Nanobody recognition of ribosomal protein eL22

A tryptophan on a helix, with isoleucines, a tyrosine and acidic residues nearby, marks this site on eL22, a protein of the eukaryotic large ribosomal subunit. All structures and changes in binding described here are computed, not measured.

Target sequence: MTSKTVAKGGSAKTNKKAPQKQKYIIDASSPSRDSIFDSAAFEKFLHDKIKINGRPGQLGDVVTITRSDDHKITITTSTHVFSKRYMKYLTKKFMKKKKIRDWLRVVSTDPHSYEIRYFNISNEAEDDEEE

Starting nanobody: DVQLVESGGGSVQAGGSLRLSCAASGKTRGIFYYGWFRQAPGKEREGVAAGLVVLGKTYYADSVKGRFTVSLDNAENTVYLQMNSLKPEDTALYYCAATLRYTKRPLLPEEYGYWGQGTQVTVSS

Structure prediction before any mutation:
Amino acid sequence: MTSKTVAKGGSAKTNKKAPQKQKYIIDASSPSRDSIFDSAAFEKFLHDKIKINGRPGQLGDVVTITRSDDHKITITTSTHVFSKRYMKYLTKKFMKKKKIRDWLRVVSTDPHSYEIRYFNISNEAEDDEEE
Amino acid sequence: DVQLVESGGGSVQAGGSLRLSCAASGKTRGIFYYGWFRQAPGKEREGVAAGLVVLGKTYYADSVKGRFTVSLDNAENTVYLQMNSLKPEDTALYYCAATLRYTKRPLLPEEYGYWGQGTQVTVSS
Repeated sequence: MTSKTVAKGGSAKTNKKAPQKQKYIIDASSPSRDSIFDSAAFEKFLHDKIKINGRPGQLGDVVTITRSDDHKITITTSTHVFSKRYMKYLTKKFMKKKKIRDWLRVVSTDPHSYEIRYFNISNEAEDDEEE
Repeated sequence: DVQLVESGGGSVQAGGSLRLSCAASGKTRGIFYYGWFRQAPGKEREGVAAGLVVLGKTYYADSVKGRFTVSLDNAENTVYLQMNSLKPEDTALYYCAATLRYTKRPLLPEEYGYWGQGTQVTVSS
């Protein structure tokens, strides 16, 4: 099996020359207040699944994850380490693991934010899976 | 494109029991609620019971609490209404309904977009 983790474990995958702080917000407020989305479990999932230098759970000072009282998850980085799309991927992975994917979707609300919304028929153009 | 087929209606004496079934087919993925509704002649359709699929939470009209139980068989996409201690006032055409929309008011008929044809329940005194 050709492992993608062998040669690609370094933190310099994006190869950006200038370090830049990143901030992403995932707003899970609506379904979390209804007890459908467990925002505390999501915070822990991100902490455990985000890899720095191939090591999960060792975010150190590079990545900070916080959760507000209104169920907004903020991910702050000291340097460029991952994309907004990586945050969407992890969010969808969490939703699949918790078997809530059929009722919730992840919507980009601005260049640095996602909102978790209830699925409805009128938004047929939004797919669960890109590609 | 959700199709709902009710069964289990009939005639019983007051105090008796009936169990209604509703088989769902088609694009059932993502249904938030199944609901049971009823309409007696000359009256408006009213909510009886509903179930939130993702959490299994149930909702009942005050008039049926303690007598009716809604349940869901996830494997068969079938929802049931167990009706015990039936009264003549329960006589109505009973409908199964489904909605793909989250709502905090799952006993309101206007929240539902898919409806069965109904099954008659008649309770004689």

Numbering is sequential along each chain and follows no antibody scheme. Every substitution is made in the binder and judged against the template, the best design so far.

At the outset, binder Phe32, Val53 and Val54 lie against target Trp103, and binder Ile31 forms a backbone hydrogen bond to it. Binder Arg29 and Lys104 form salt bridges with target Asp102 and Asp34, respectively.

Trial 1. The Val54→Asp variant is predicted to bind far more weakly. In the template, this CDR2 valine rests against target Ile36, Ile100 and Trp103; the variant has no reliable pose. A short, charged side chain probably pays heavily for shedding water among these nonpolar groups.

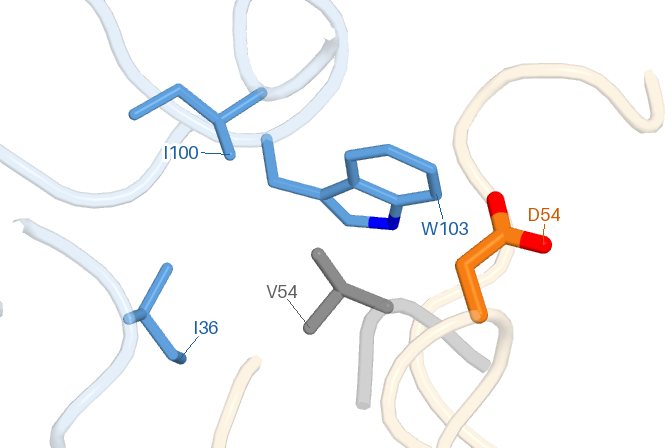
Val54→Asp laid onto the earlier pose by target Ile36, Ile100 and Trp103, with the old side chain gray, the new one orange and target residues blue. Only one of the repeated predictions is pictured each time, with dashes for its possible hydrogen bonds; the description keeps to bonds found in a majority of the models.

Trial 2. In the calculations, Lys57→Arg leaves binding about unchanged. The CDR2 lysine has no steady partner, and arginine only grazes target Asp34 and Ser35, apparently too little to matter. The template keeps lysine.

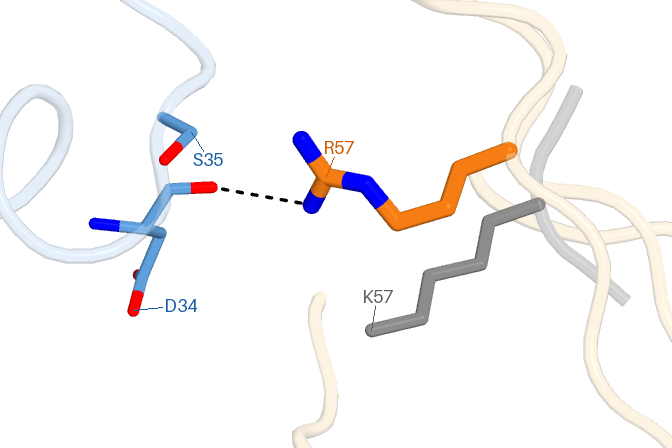
Lys57→Arg with target Asp34 and Ser35.

Trial 3. Incorporating Ile31→Tyr and Val54→Ile is expected to make little difference to affinity. Position 31 in CDR1 retains its hydrogen bond to target Trp103, as befits a bond made through the backbone. Isoleucine at 54 covers the same nonpolar residues as valine. Neither substitution is kept.

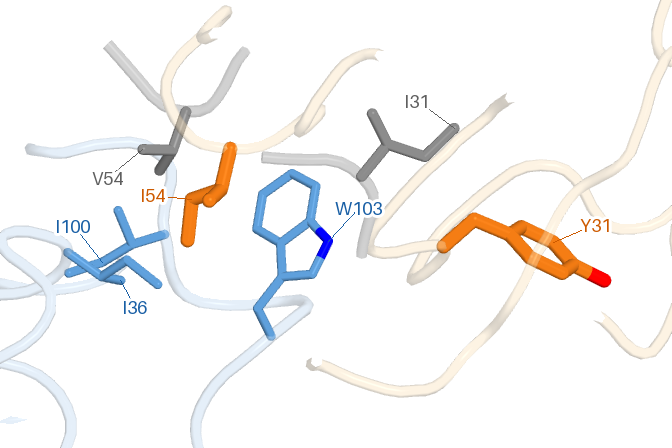
Ile31→Tyr and Val54→Ile with target Ile36, Ile100 and Trp103.

Trial 4. For Phe32→Trp with Tyr102→Leu, the computed verdict is strongly detrimental, and the pose becomes uncertain. In the template, binder Phe32 meets target Trp103 and Tyr118, while binder Tyr102 in CDR3 hydrogen-bonds to Asp34 and lies against Ile36 and Tyr118. Crowding by the larger ring at 32, loss of the ring at 102, or both could be responsible.

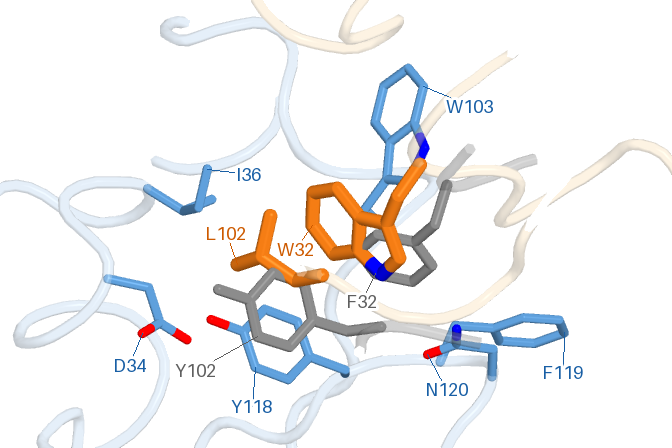
Phe32→Trp and Tyr102→Leu with target Asp34, Ile36, Trp103 and Tyr118.

Trial 5. Modelling indicates that Val54→Lys weakens binding. No dependable pose replaces the valine's fit against target Ile36, Ile100 and Trp103. Like aspartate, lysine seems to give up nonpolar contact without finding a compensating partner for its charge.

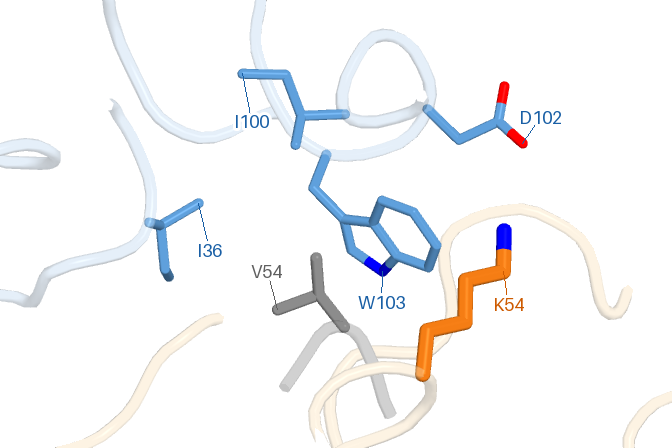
Val54→Lys laid onto the earlier pose by target Ile36, Ile100, Asp102 and Trp103.

Trial 6. Introducing Phe32→Met and Leu100→Gly is predicted to reduce affinity. Methionine preserves the contacts with target Trp103 and Tyr118, but the pose shifts, and CDR3 position 100 trades a faint contact with target Asn120 for equally faint ones with Phe119 and Ile121. Glycine may loosen the loop, although this trial cannot separate the substitutions.

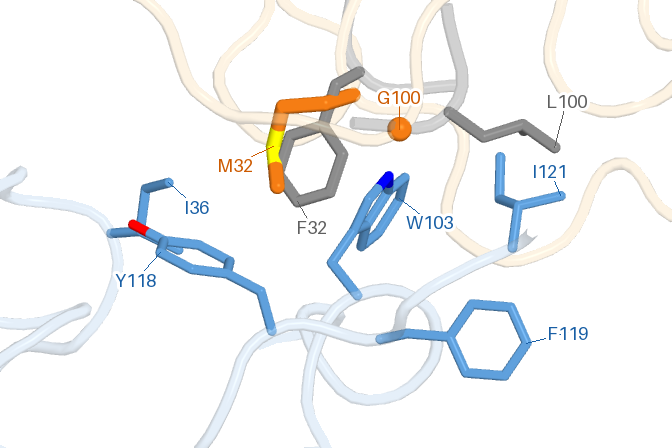
Phe32→Met and Leu100→Gly with target Trp103, Tyr118, Phe119 and Ile121.

Trial 7. The Gly30→Met variant comes out far worse in predicted binding. The CDR1 glycine just brushes target Asp102 and Trp103, and with methionine no credible pose emerges. The old contacts do not explain so large a loss.

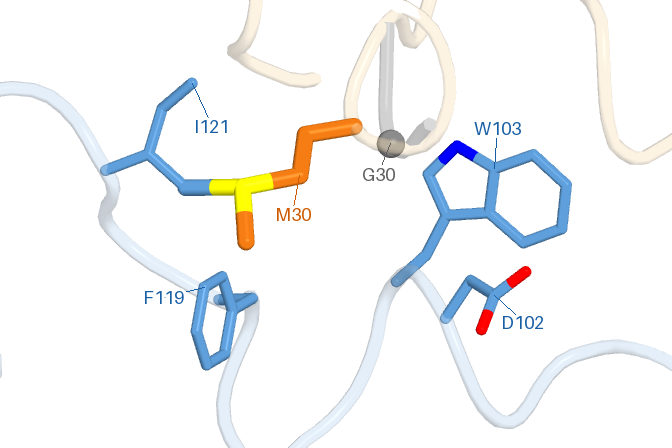
Gly30→Met with target Asp102, Trp103, Phe119 and Ile121.

Trial 8. According to the calculations, Gly30→Arg with Tyr102→Phe strengthens binding. In a shifted pose, binder Arg30 hydrogen-bonds to the backbone of target Asp102 and lies against that residue and Phe119. Unlike methionine, arginine has a tip that can donate such a bond. Binder Phe102 gives up the hydrogen bond to target Asp34 but still contacts Asp34, Ile36 and Tyr118, suggesting that the hydroxyl is dispensable. The gain belongs to the pair, and both enter the template.

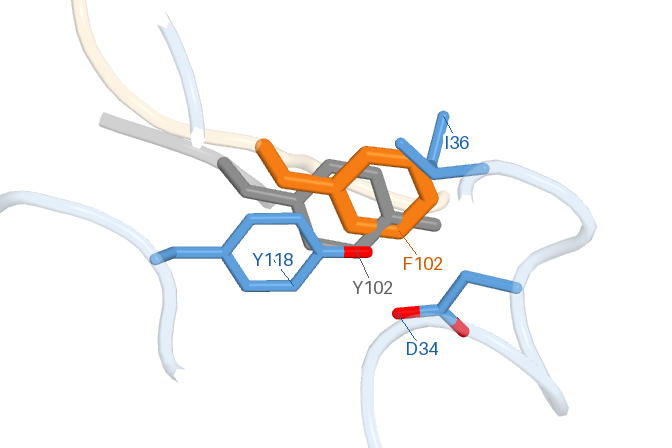
Tyr102→Phe with target Asp34, Ile36 and Tyr118.

Trial 9. Incorporating Val54→Ile and Lys104→Asp is expected to lower affinity. Isoleucine again matches the valine's contacts. Binder Lys104 in CDR3, by now only grazing target Asp34, gives way to an aspartate with no steady partner. Since isoleucine was tolerated in trial 3, repulsion between the aspartates is the likelier, though unproven, cause.

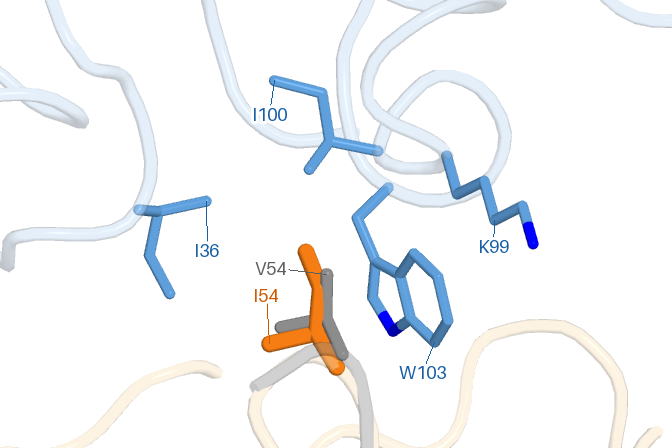
Val54→Ile with target Ile36, Lys99, Ile100 and Trp103.

Trial 10. For Phe32→Met alone, the computed verdict is beneficial, and it joins the template. Both side chains contact target Trp103 and Tyr118, so the partners do not explain the gain; flexible methionine may simply fit the rings more closely. The result casts suspicion on the glycine in trial 6, though the template has since changed.

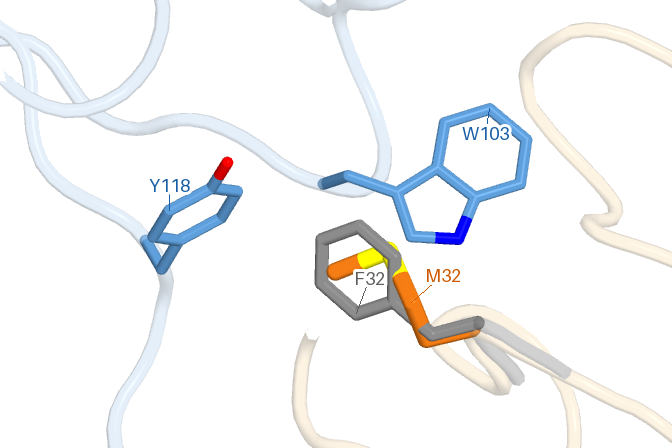
Phe32→Met with target Trp103 and Tyr118.

Trial 11. Modelling indicates that Arg30→Lys with Tyr114→Lys greatly weakens binding. Lysine at 30 keeps the bond to the backbone of target Asp102 and the contact with Phe119. However, it lacks the salt bridge to target Glu130 that arginine makes in this template, and it sits near the like charge of target Arg105. CDR3 position 114 loses a marginal contact with target Asn123. The poorer charge pairing is a plausible cause, but it is not isolated.

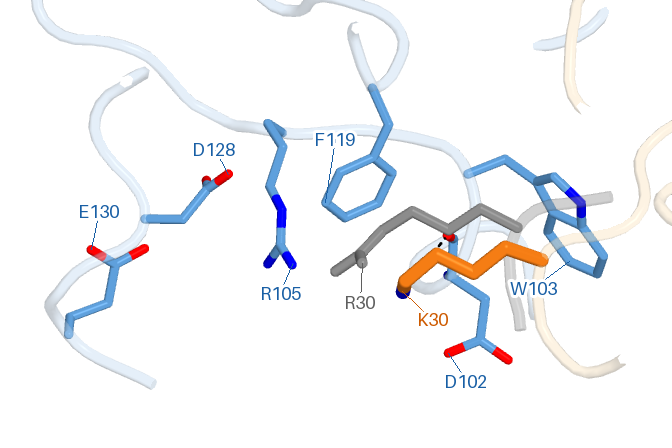
Arg30→Lys with target Asp102, Arg105, Phe119 and Glu130.

Trial 12. Introducing Val54→Arg and Leu100→Tyr is predicted to raise affinity, and both are carried forward. The pose shifts. Binder Arg54 leaves target Ile36 and Ile100 but stays against Trp103, hydrogen-bonds to the backbone of Lys99 and forms a salt bridge with Asp102. Its long reach and broad, flat tip may satisfy the charge in a way that aspartate and lysine did not.

Binder Tyr100 rests on target Ile121, which leucine only skimmed. Binder Met32 picks up target Ile36, binder Leu55 moves from Ile36 to Ile100, and binder Leu52 reaches Trp103. Neither substitution can be credited alone.

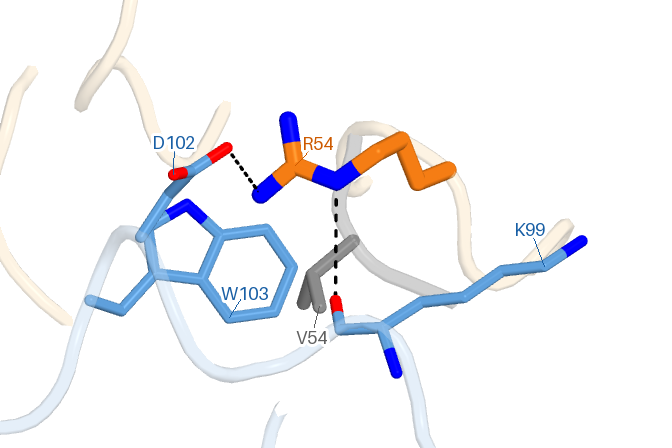
Val54→Arg with target Lys99, Asp102 and Trp103, the old binder laid onto the new pose.

Trial 13. The variant with Arg29→Phe and Tyr100→Phe is computed to bind more weakly. Position 100 still contacts target Ile121. Phenylalanine at 29 in CDR1 touches target Asp102 but cannot form the salt bridge. Binder Arg30 also loses its bond to the Asp102 backbone, and binder Leu52 loses Trp103, suggesting that the ion pair may steady neighboring contacts.

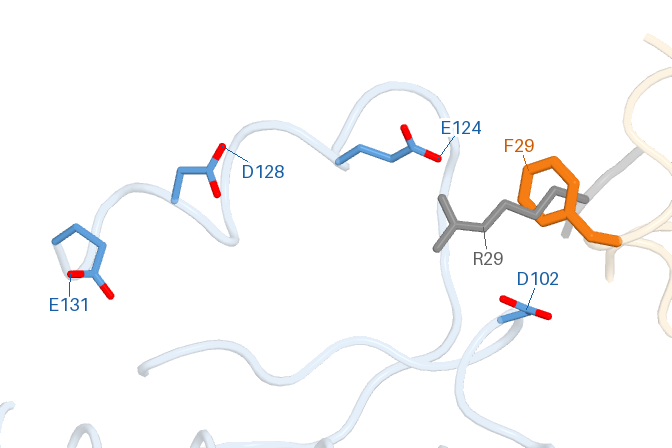
Arg29→Phe with target Asp102, Glu124, Asp128 and Glu131.

Trial 14. In the calculations, Lys27→Arg with Leu55→Asp weakens binding sharply and leaves the pose unresolved. Binder Lys27 in CDR1 only skims target Ile121, whereas Leu55 in CDR2 covers target Ile100 and Trp103. Placing a carboxylate on that nonpolar surface is the more probable cause, echoing trial 1.

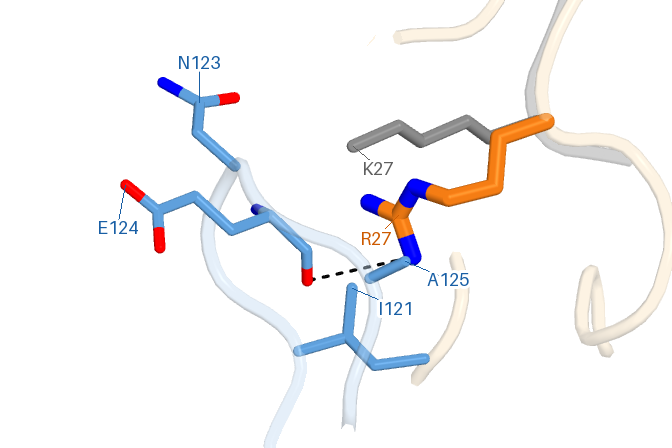
Lys27→Arg with target Ile121, Asn123, Glu124 and Ala125.

Trial 15. Incorporating Ile31→Lys and Leu52→Met is expected to reduce affinity greatly, and no trustworthy pose is found. Both template residues engage target Trp103, Ile31 through a backbone bond and Leu52 in CDR2 through nonpolar contact. Position 31 tolerated tyrosine, but a charge there may be harder to accommodate, or methionine may fit poorly at 52.

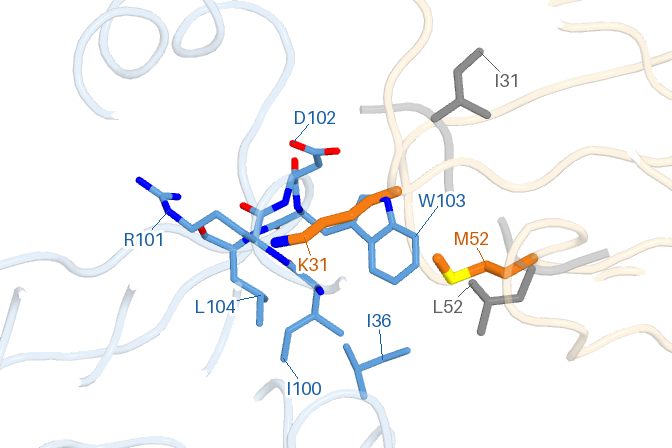
Ile31→Lys and Leu52→Met laid onto the earlier pose by target Ile36, Ile100, Asp102 and Trp103.

The best design overall is the template from trial 12, carrying Gly30→Arg, Phe32→Met, Val54→Arg, Leu100→Tyr and Tyr102→Phe. Its interface is modelled with confidence, and its predicted binding is far better than that of the starting nanobody.

Final sequence: DVQLVESGGGSVQAGGSLRLSCAASGKTRRIMYYGWFRQAPGKEREGVAAGLVRLGKTYYADSVKGRFTVSLDNAENTVYLQMNSLKPEDTALYYCAATYRFTKRPLLPEEYGYWGQGTQVTVSS

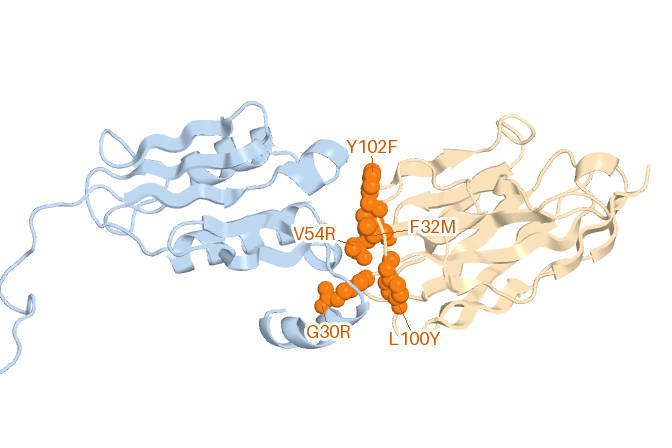
The final complex, with the target pale blue, the binder pale orange and side chains that differ from the start shown as orange spheres.

The predictions favor a binder that surrounds target Trp103 with nonpolar side chains, here Met32, Leu52, Val53 and Leu55, while keeping the backbone bond from position 31. Around this core they favor arginines at binder positions 29 and 54 to pair with target Asp102, and at 30 to bond to its backbone. Aromatic rings suit binder position 102, against target Asp34, Ile36 and Tyr118, and position 100, against target Ile121.

The predictions disfavor aspartate or lysine at binder position 54 and methionine at 30. With less certainty, because these were tried only in pairs, they also warn against aspartate at 55 or 104, lysine at 30 or 31, and loss of the charge at 29. Near the target's tryptophan, a charged side chain appears to be welcome only where it can reach polar partners.